Contacts and side-chain swaps in a nanobody modelled against a DUF503 domain protein

The target was a DUF503 domain-containing protein from Sporomusaceae; the sequence used may be only one domain of it.

Target sequence: MYVAVCSLELFIPQAASRKDRRQAVKSLVERIRARTGASVAEVDGQETWQRATLGVAMVSGEKAFLDKQVQQVRRLAEDQLEAELAWFSVEYY

The binder was a nanobody of 120 residues, numbered sequentially along the chain, not by an antibody scheme.

Starting nanobody: QVQLVESGGGLVQPGGSLRLSCAASGFTSGGRKSSWVRQAPGEGFEWVSSINSKGRTKDGDSAKGRFTTSRDDAKNTLYLQMSNLQPEDTGVYYCATQHLNYQGNTQLSWGQGTQVTVSS

This is the structural model for those sequences.
């Protein structure tokens, strides 16, 4: 059994409130869930609305399948235009 | 080593135009999301525009209709064409590009910036 946990750091320079931050990341969160079935959450209590942290978790019996899913999450995060992706990393368990 | 070098800034009068360039080296910027961000002295950063891996662009509200972002993959260079510049457009303009580092993680790198001054 393999678990992948992706960490995404997002920068939203124009955000003026927590609502703005949530709106900026909403489309990405929905798209990740729809494309991969992953568990996705904003997982950091950042005090500034210009930054958001997303956690993405996926499980599979096959590492190669999980690798594909991780790359799909990466592509979605890199290509979206609602926020700046400052960092993307993955850990496997 | 990844480098981003902005150029093309300068002093212009209100209503003027400038074309900024951002030359990338140490990676292929084609197929990577890139952005323009600006900062006036003593102010926070303001998003200007972005272009994604497929060439689709999105502009910030203050830039809409006046600025055009493009990319020349053969030259590994990002452009910002600015027109009808106003004093509130004054600031340092930075390019930012996502890339994979040697560990396979996505990282955002920034250039040093180029100064744009709009004054009569």

All structures and outcomes described here were computed; none was measured in an assay.

The modelled site combined several kinds of surface. The target's strand from Glu84 to Val90 offered an exposed backbone and a run of mostly nonpolar side chains. Beside it lay a helix carrying Arg74 and Glu78, a loop around Asp79, Gln80 and Leu81, and a greasy patch at Phe11 and Pro13. In the starting model, the binder's CDR3 ran along the strand, with Thr106 and Leu108 pairing backbone to backbone with the target's Phe88 and Ala86. CDR1 and CDR2 covered the helix end and the loop, while framework residues Phe45, Trp47 and Trp110 rested on the greasy patch. Each round below tested one swap on the current lead, which at first was the starting nanobody.

1. The first round took arginine 32 to leucine. Arg32, in CDR1, formed a salt bridge with the target's Glu78. The swap ranked worse than the starting design, which remained the current lead. The model gave no dependable placement for Leu32. A likely reason is that leucine, having no charge, cannot replace the salt bridge to an acidic residue.

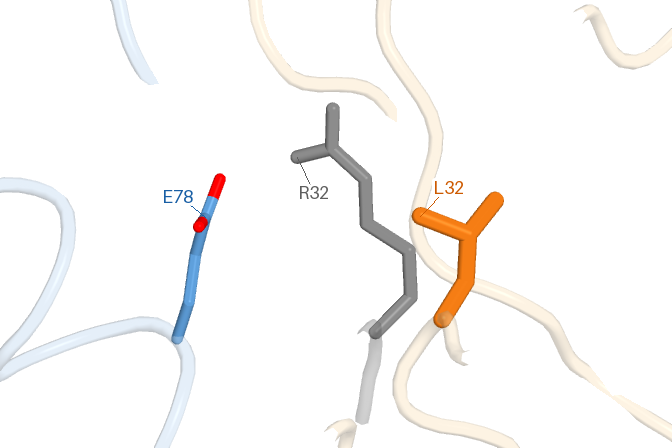
Close-up of arginine 32 to leucine, with the old side chain in gray, the new one in orange and the target's Glu78 in blue. The close-ups each come from a single predicted structure, whose polar contacts are dashed; the text counts only contacts that most of the models share.

2. Next came glutamine 98 to aspartate, in CDR3. Gln98 lay against Glu78 and Leu85 of the target. Predicted binding was much weaker, and the swap was dropped. The position of Asp98 was too uncertain to read contacts from. Putting a negative charge near Glu78, which is also negative, probably counted against it.

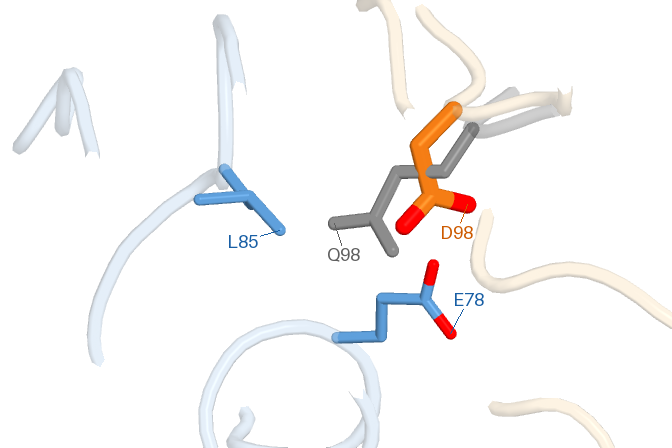
Close-up of glutamine 98 to aspartate, with the target's Glu78 and Leu85.

3. Glutamine 107 to tyrosine was the third swap. Gln107 sat in CDR3 with its side chain against the target's Trp87, where another aromatic ring might seem welcome. The calculation disfavored it, and glutamine was kept. Tyr107 had no reliable modelled position, so the contacts do not explain the result; the larger side chain may simply have fitted poorly.

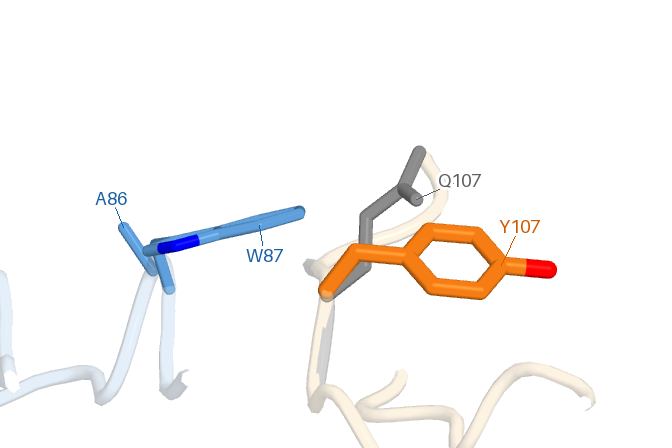
Close-up of glutamine 107 to tyrosine, with the target's Ala86 and Trp87.

4. The fourth round changed asparagine 52 to leucine in CDR2. Asn52 had hydrogen-bonded through its side chain to the backbone of the target's Asp79, and it also touched Asp79 and Leu81. Predicted binding improved, and Leu52 was carried forward in a new current lead. It kept the contact with Leu81 but gave up the hydrogen bond. Elsewhere, the binder's Val37 now met Phe11 and Pro13, and Trp47 paired through its backbone with Pro13, while Ser50 lost its hydrogen bond to Glu84. A nonpolar side chain probably suits Leu81 better than a polar one.

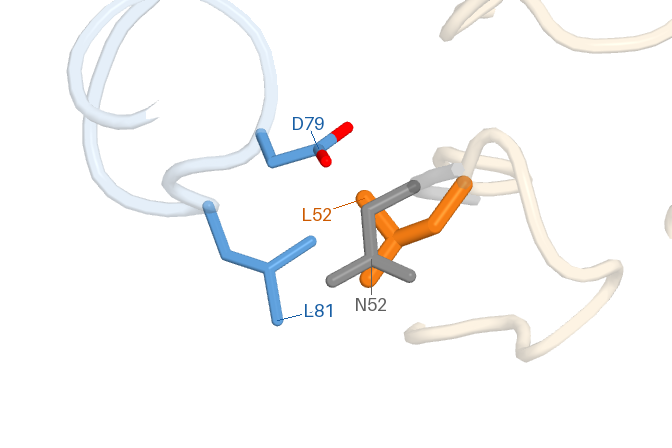
Close-up of asparagine 52 to leucine, with the target's Asp79 and Leu81.

5. Leucine 108 to tyrosine followed. In the middle of the CDR3 strand, Leu108 paired through its backbone with the target's Ala86 and covered it with its side chain. The modelled interface deteriorated badly by the calculation's ranking, and leucine stayed. Yet Tyr108 kept the backbone pairing and touched Phe11 and Glu84 as well as Ala86. More contacts did not mean a better design here; the bulk of tyrosine may have been costly in this spot.

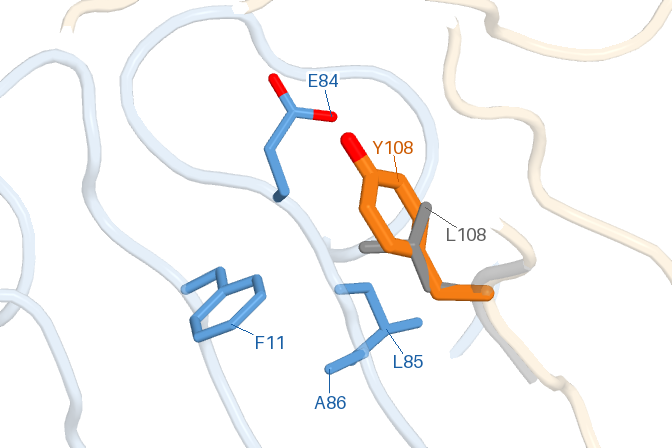
Close-up of leucine 108 to tyrosine, with the target's Phe11, Glu84, Leu85 and Ala86.

6. In CDR1, serine 35 was changed to arginine. Ser35 made a hydrogen bond to the target's Glu84. On charge alone, arginine might look attractive beside an acidic residue. The design nevertheless ranked far worse, and Ser35 was retained. No trustworthy position emerged for Arg35. Its much greater size is the likeliest problem, since serine fills so little space.

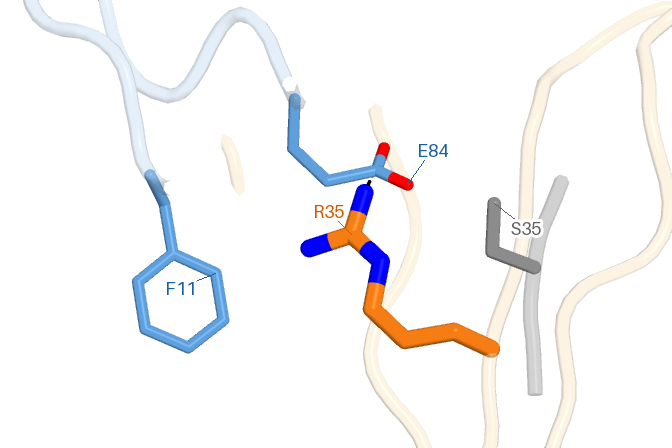
Close-up of serine 35 to arginine, with the target's Phe11 and Glu84.

7. Position 98 was revisited with glutamine 98 to alanine. In the current lead, Gln98 hydrogen-bonded to the backbone of the target's Glu78 and Leu85 and rested against Glu78. Removing most of that side chain was favored by the calculation, and Ala98 joined Leu52 in the new current lead. Ala98 still touched Glu78. Leu52 now also reached Asp79, and the backbone of Ser53 hydrogen-bonded to Asp79, but Thr106 lost its contacts with Glu78. A small, uncharged residue seems to fit here, although the contacts alone do not show why it outranked glutamine.

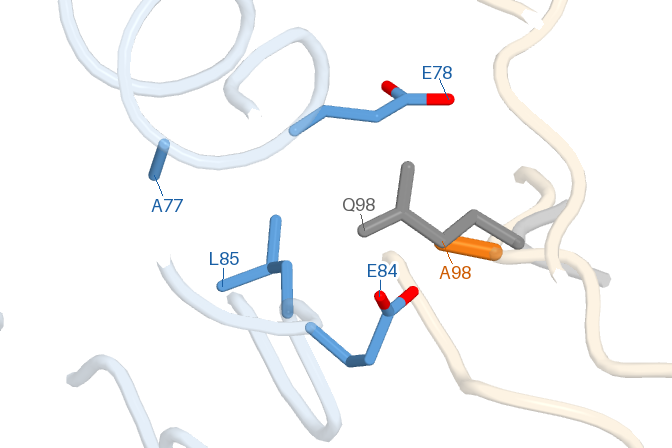
Close-up of glutamine 98 to alanine, with the target's Ala77, Glu78, Glu84 and Leu85.

8. The eighth round cut leucine 108 down to alanine. Leu108 was still paired with the target's Ala86 and packed against it. Predicted binding was greatly reduced, so leucine was kept. Ala108 could not be placed with confidence. Alanine offers much less nonpolar surface, which is a plausible cause.

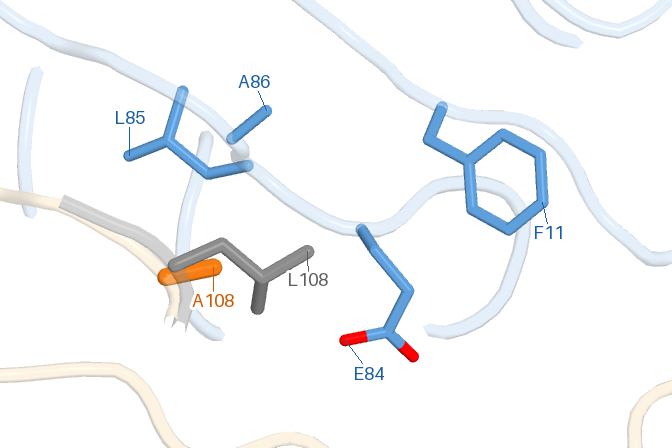
Close-up of leucine 108 to alanine, with the target's Phe11, Glu84, Leu85 and Ala86.

9. Leucine 108 to methionine was a milder test of the same contact with Ala86, since both side chains are nonpolar and similar in size. It too ranked worse than the current lead, which stood. Met108 kept the backbone pairing and touched Phe11, Glu84 and Ala86. Meanwhile Thr106 lost its hydrogen bond to Arg74 and its contact with Leu85, and the binder's Arg32 came close to Arg74, which has the same charge. Those changes nearby may account for the loss.

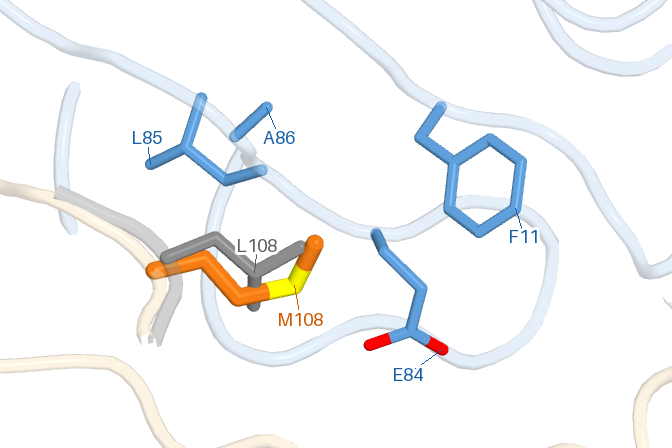
Close-up of leucine 108 to methionine, with the target's Phe11, Glu84, Leu85 and Ala86.

10. Leucine 108 to serine put a small polar group over Ala86 in place of the greasy one. By the calculation, predicted binding was far weaker, and Leu108 remained. Ser108 kept both the backbone pairing and some contact with Ala86, so the pairing by itself was evidently not enough. The loss of nonpolar surface is the probable reason. Trp47 also lost its backbone pairing with Pro13.

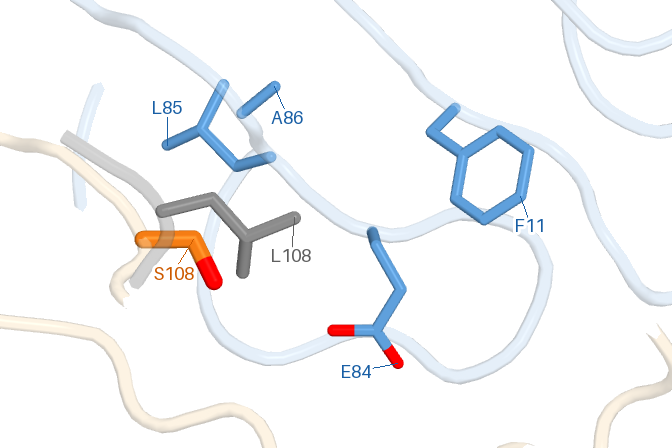
Close-up of leucine 108 to serine, with the target's Phe11, Glu84, Leu85 and Ala86.

11. Arginine 32 to glycine removed the side chain that held the target's Glu78 by a salt bridge. The swap was strongly disfavored, and arginine was kept. Gly32 made no lasting contact with the target, and backbone hydrogen bonds from Trp47 to Pro13 and from Ser53 to Asp79 disappeared as well. Loss of the charge pair is the simplest explanation.

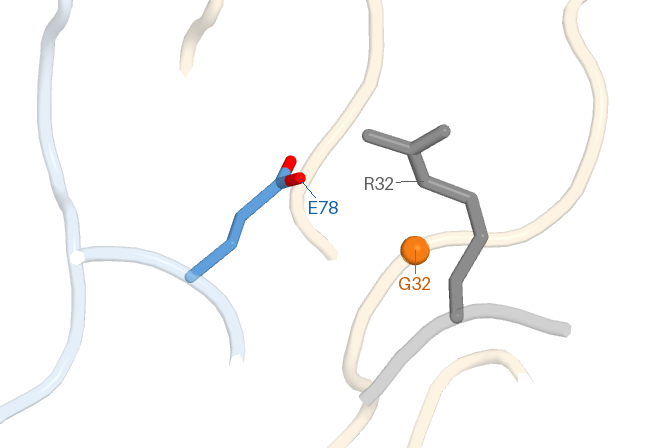
Close-up of arginine 32 to glycine, with the target's Glu78.

12. Leucine 52 to threonine tested the earlier CDR2 swap. Leu52 lay against the target's Asp79 and Leu81. Predicted binding was essentially unchanged, so the current lead kept its leucine. Thr52 still touched Leu81, and the binder's Lys33 picked up a contact with Asp79. Threonine is smaller but partly nonpolar, which may be sufficient beside Leu81.

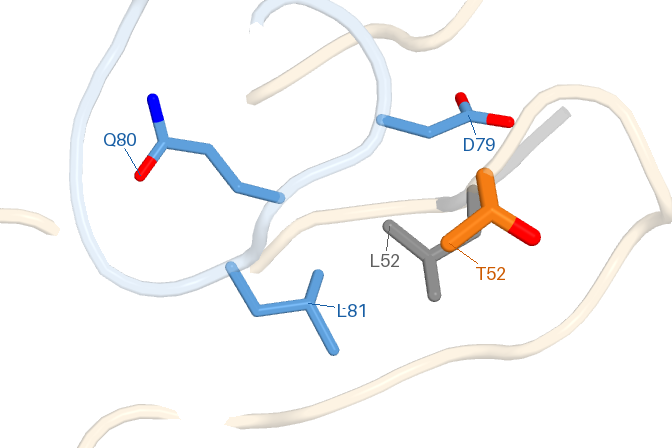
Close-up of leucine 52 to threonine, with the target's Asp79, Gln80 and Leu81.

13. Serine 53 to lysine brought a positive charge to Asp79. Ser53, in CDR2, hydrogen-bonded to that residue through both its side chain and its backbone. The lysine version ranked worse and was not adopted. Lys53 did form a salt bridge with Asp79, but Arg32 lost its own with Glu78, and Leu52 and Ala98 lost contacts with Asp79 and Glu78. The new charge pair probably did not repay those losses.

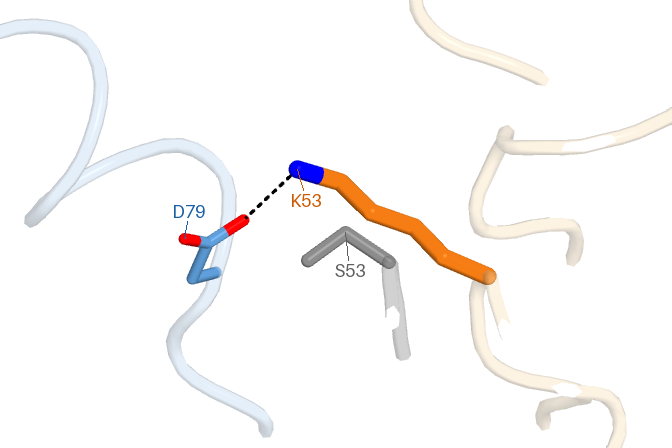
Close-up of serine 53 to lysine, with the target's Asp79.

14. Threonine 106 to isoleucine replaced a polar side chain in CDR3 with a nonpolar one of similar shape. Thr106 hydrogen-bonded to the target's Arg74, lay against Leu85 and Phe88, and paired through its backbone with Phe88. Predicted binding fell sharply, and threonine stayed. Ile106 had no reliable placement. Isoleucine lacks the hydroxyl needed for the side-chain hydrogen bond, which may be part of the reason.

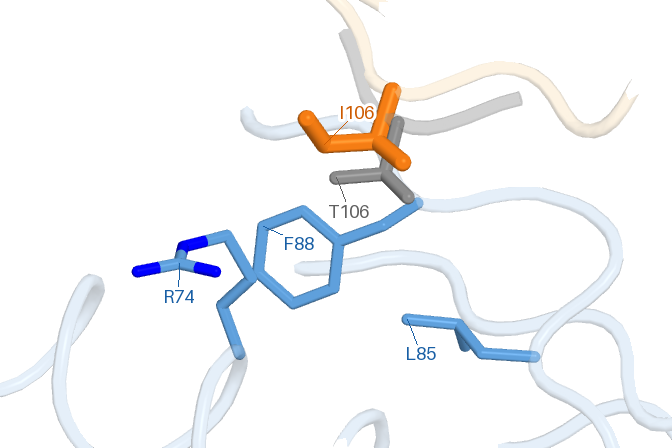
Close-up of threonine 106 to isoleucine, with the target's Arg74, Leu85 and Phe88.

15. Arginine 32 to glutamine kept a long polar side chain facing Glu78 but removed the charge, and with it the salt bridge. This version was ranked far below the current lead, which was unchanged. Gln32 held no steady contact with the target, and Ala98 no longer touched Glu78. Polarity without a positive charge seems inadequate here.

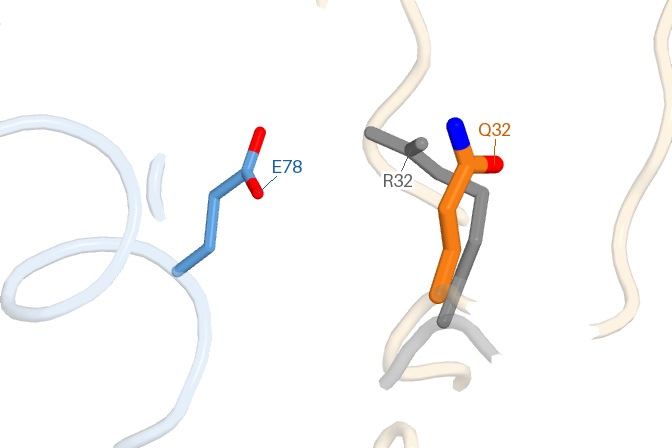
Close-up of arginine 32 to glutamine, with the target's Glu78.

16. Glutamine 107 to glutamate added a negative charge with little change in size. Gln107 was still resting against the target's Trp87. Predicted binding was stronger, and Glu107 was carried forward with Leu52 and Ala98. It touched Trp87 just as glutamine had, and Leu52 gained a contact with Gln80. The contacts give no clear reason for the gain.

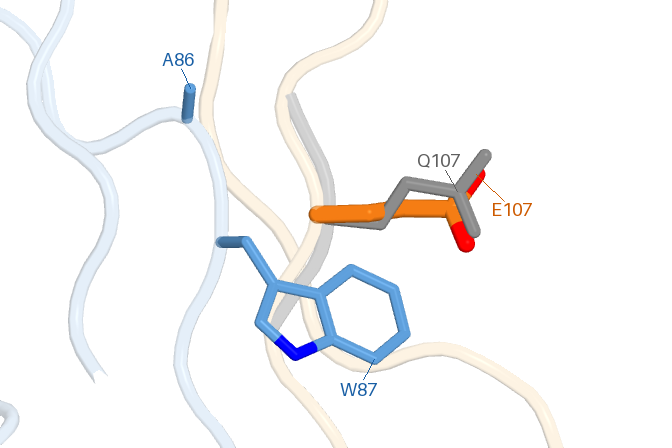
Close-up of glutamine 107 to glutamate, with the target's Ala86 and Trp87.

17. Lysine 58 to alanine shortened a CDR2 side chain that lay against the target's Leu81. The outcome was about level with the current lead, which kept its lysine. Ala58 still touched Leu81. Lysine's length and charge therefore appear to matter little at this position.

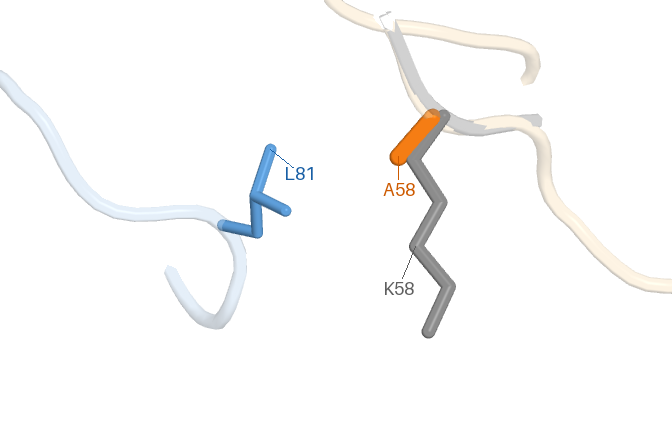
Close-up of lysine 58 to alanine, with the target's Leu81.

18. Leucine 100 to glutamate was the last swap. Leu100, in CDR3, had only a marginal contact with the target's Arg74. The modelled interface improved, and Glu100 was adopted. It formed a salt bridge with Arg74, while Lys33 lost a contact with Gln80. Opposite charges meeting where leucine had done little is the likely reason.

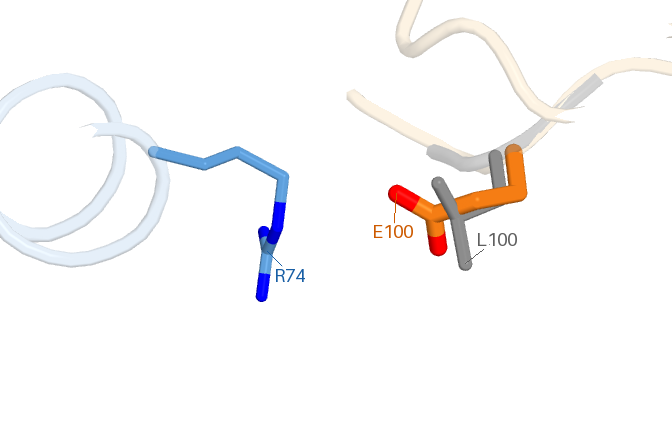
Close-up of leucine 100 to glutamate, with the target's Arg74.

The overall best design was therefore the one carrying Leu52, Ala98, Glu107 and Glu100, and it ranked far better than the starting nanobody.

Final nanobody: QVQLVESGGGLVQPGGSLRLSCAASGFTSGGRKSSWVRQAPGEGFEWVSSILSKGRTKDGDSAKGRFTTSRDDAKNTLYLQMSNLQPEDTGVYYCATAHENYQGNTELSWGQGTQVTVSS

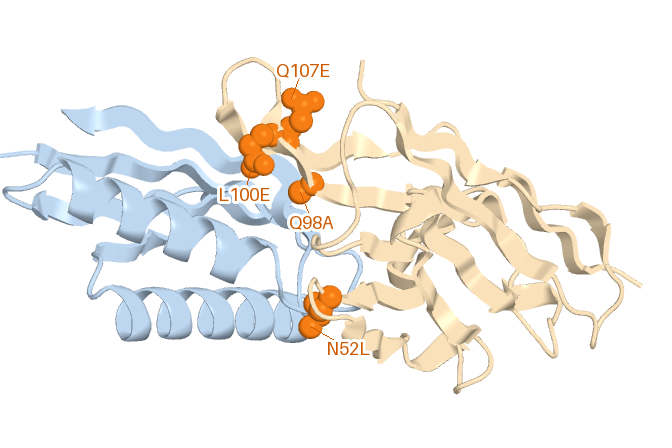
The whole final complex, with the target in pale blue, the binder in pale orange and the side chains that differ from the start as orange spheres.

For this target, the predictions favor a binder whose CDR3 pairs with the strand at Ala86 and Phe88. Over Ala86, position 108 wants leucine: tyrosine, methionine, alanine and serine all ranked worse, even where the backbone pairing survived. Position 106 favors threonine over isoleucine.

Charge needs to be matched residue by residue. Position 32 wants arginine facing Glu78, since leucine, glycine and glutamine all fell short. Position 100 gained from glutamate facing Arg74. Opposite charge was no guarantee, however: arginine at 35, near Glu84, and lysine at 53, near Asp79, both ranked worse than the small serines they replaced.

Position 98, beside Glu78, favors small, uncharged alanine and should avoid aspartate. At 52, leucine outranked asparagine and threonine did about as well, so some nonpolar character beside Leu81 seems enough. Position 58 tolerates either lysine or alanine. At 107, against Trp87, glutamate is favored and tyrosine is not, for reasons the contacts leave open. Lys33, Phe45, Trp47 and Trp110 also touch the target in the model, but they were never varied, so their importance remains untested.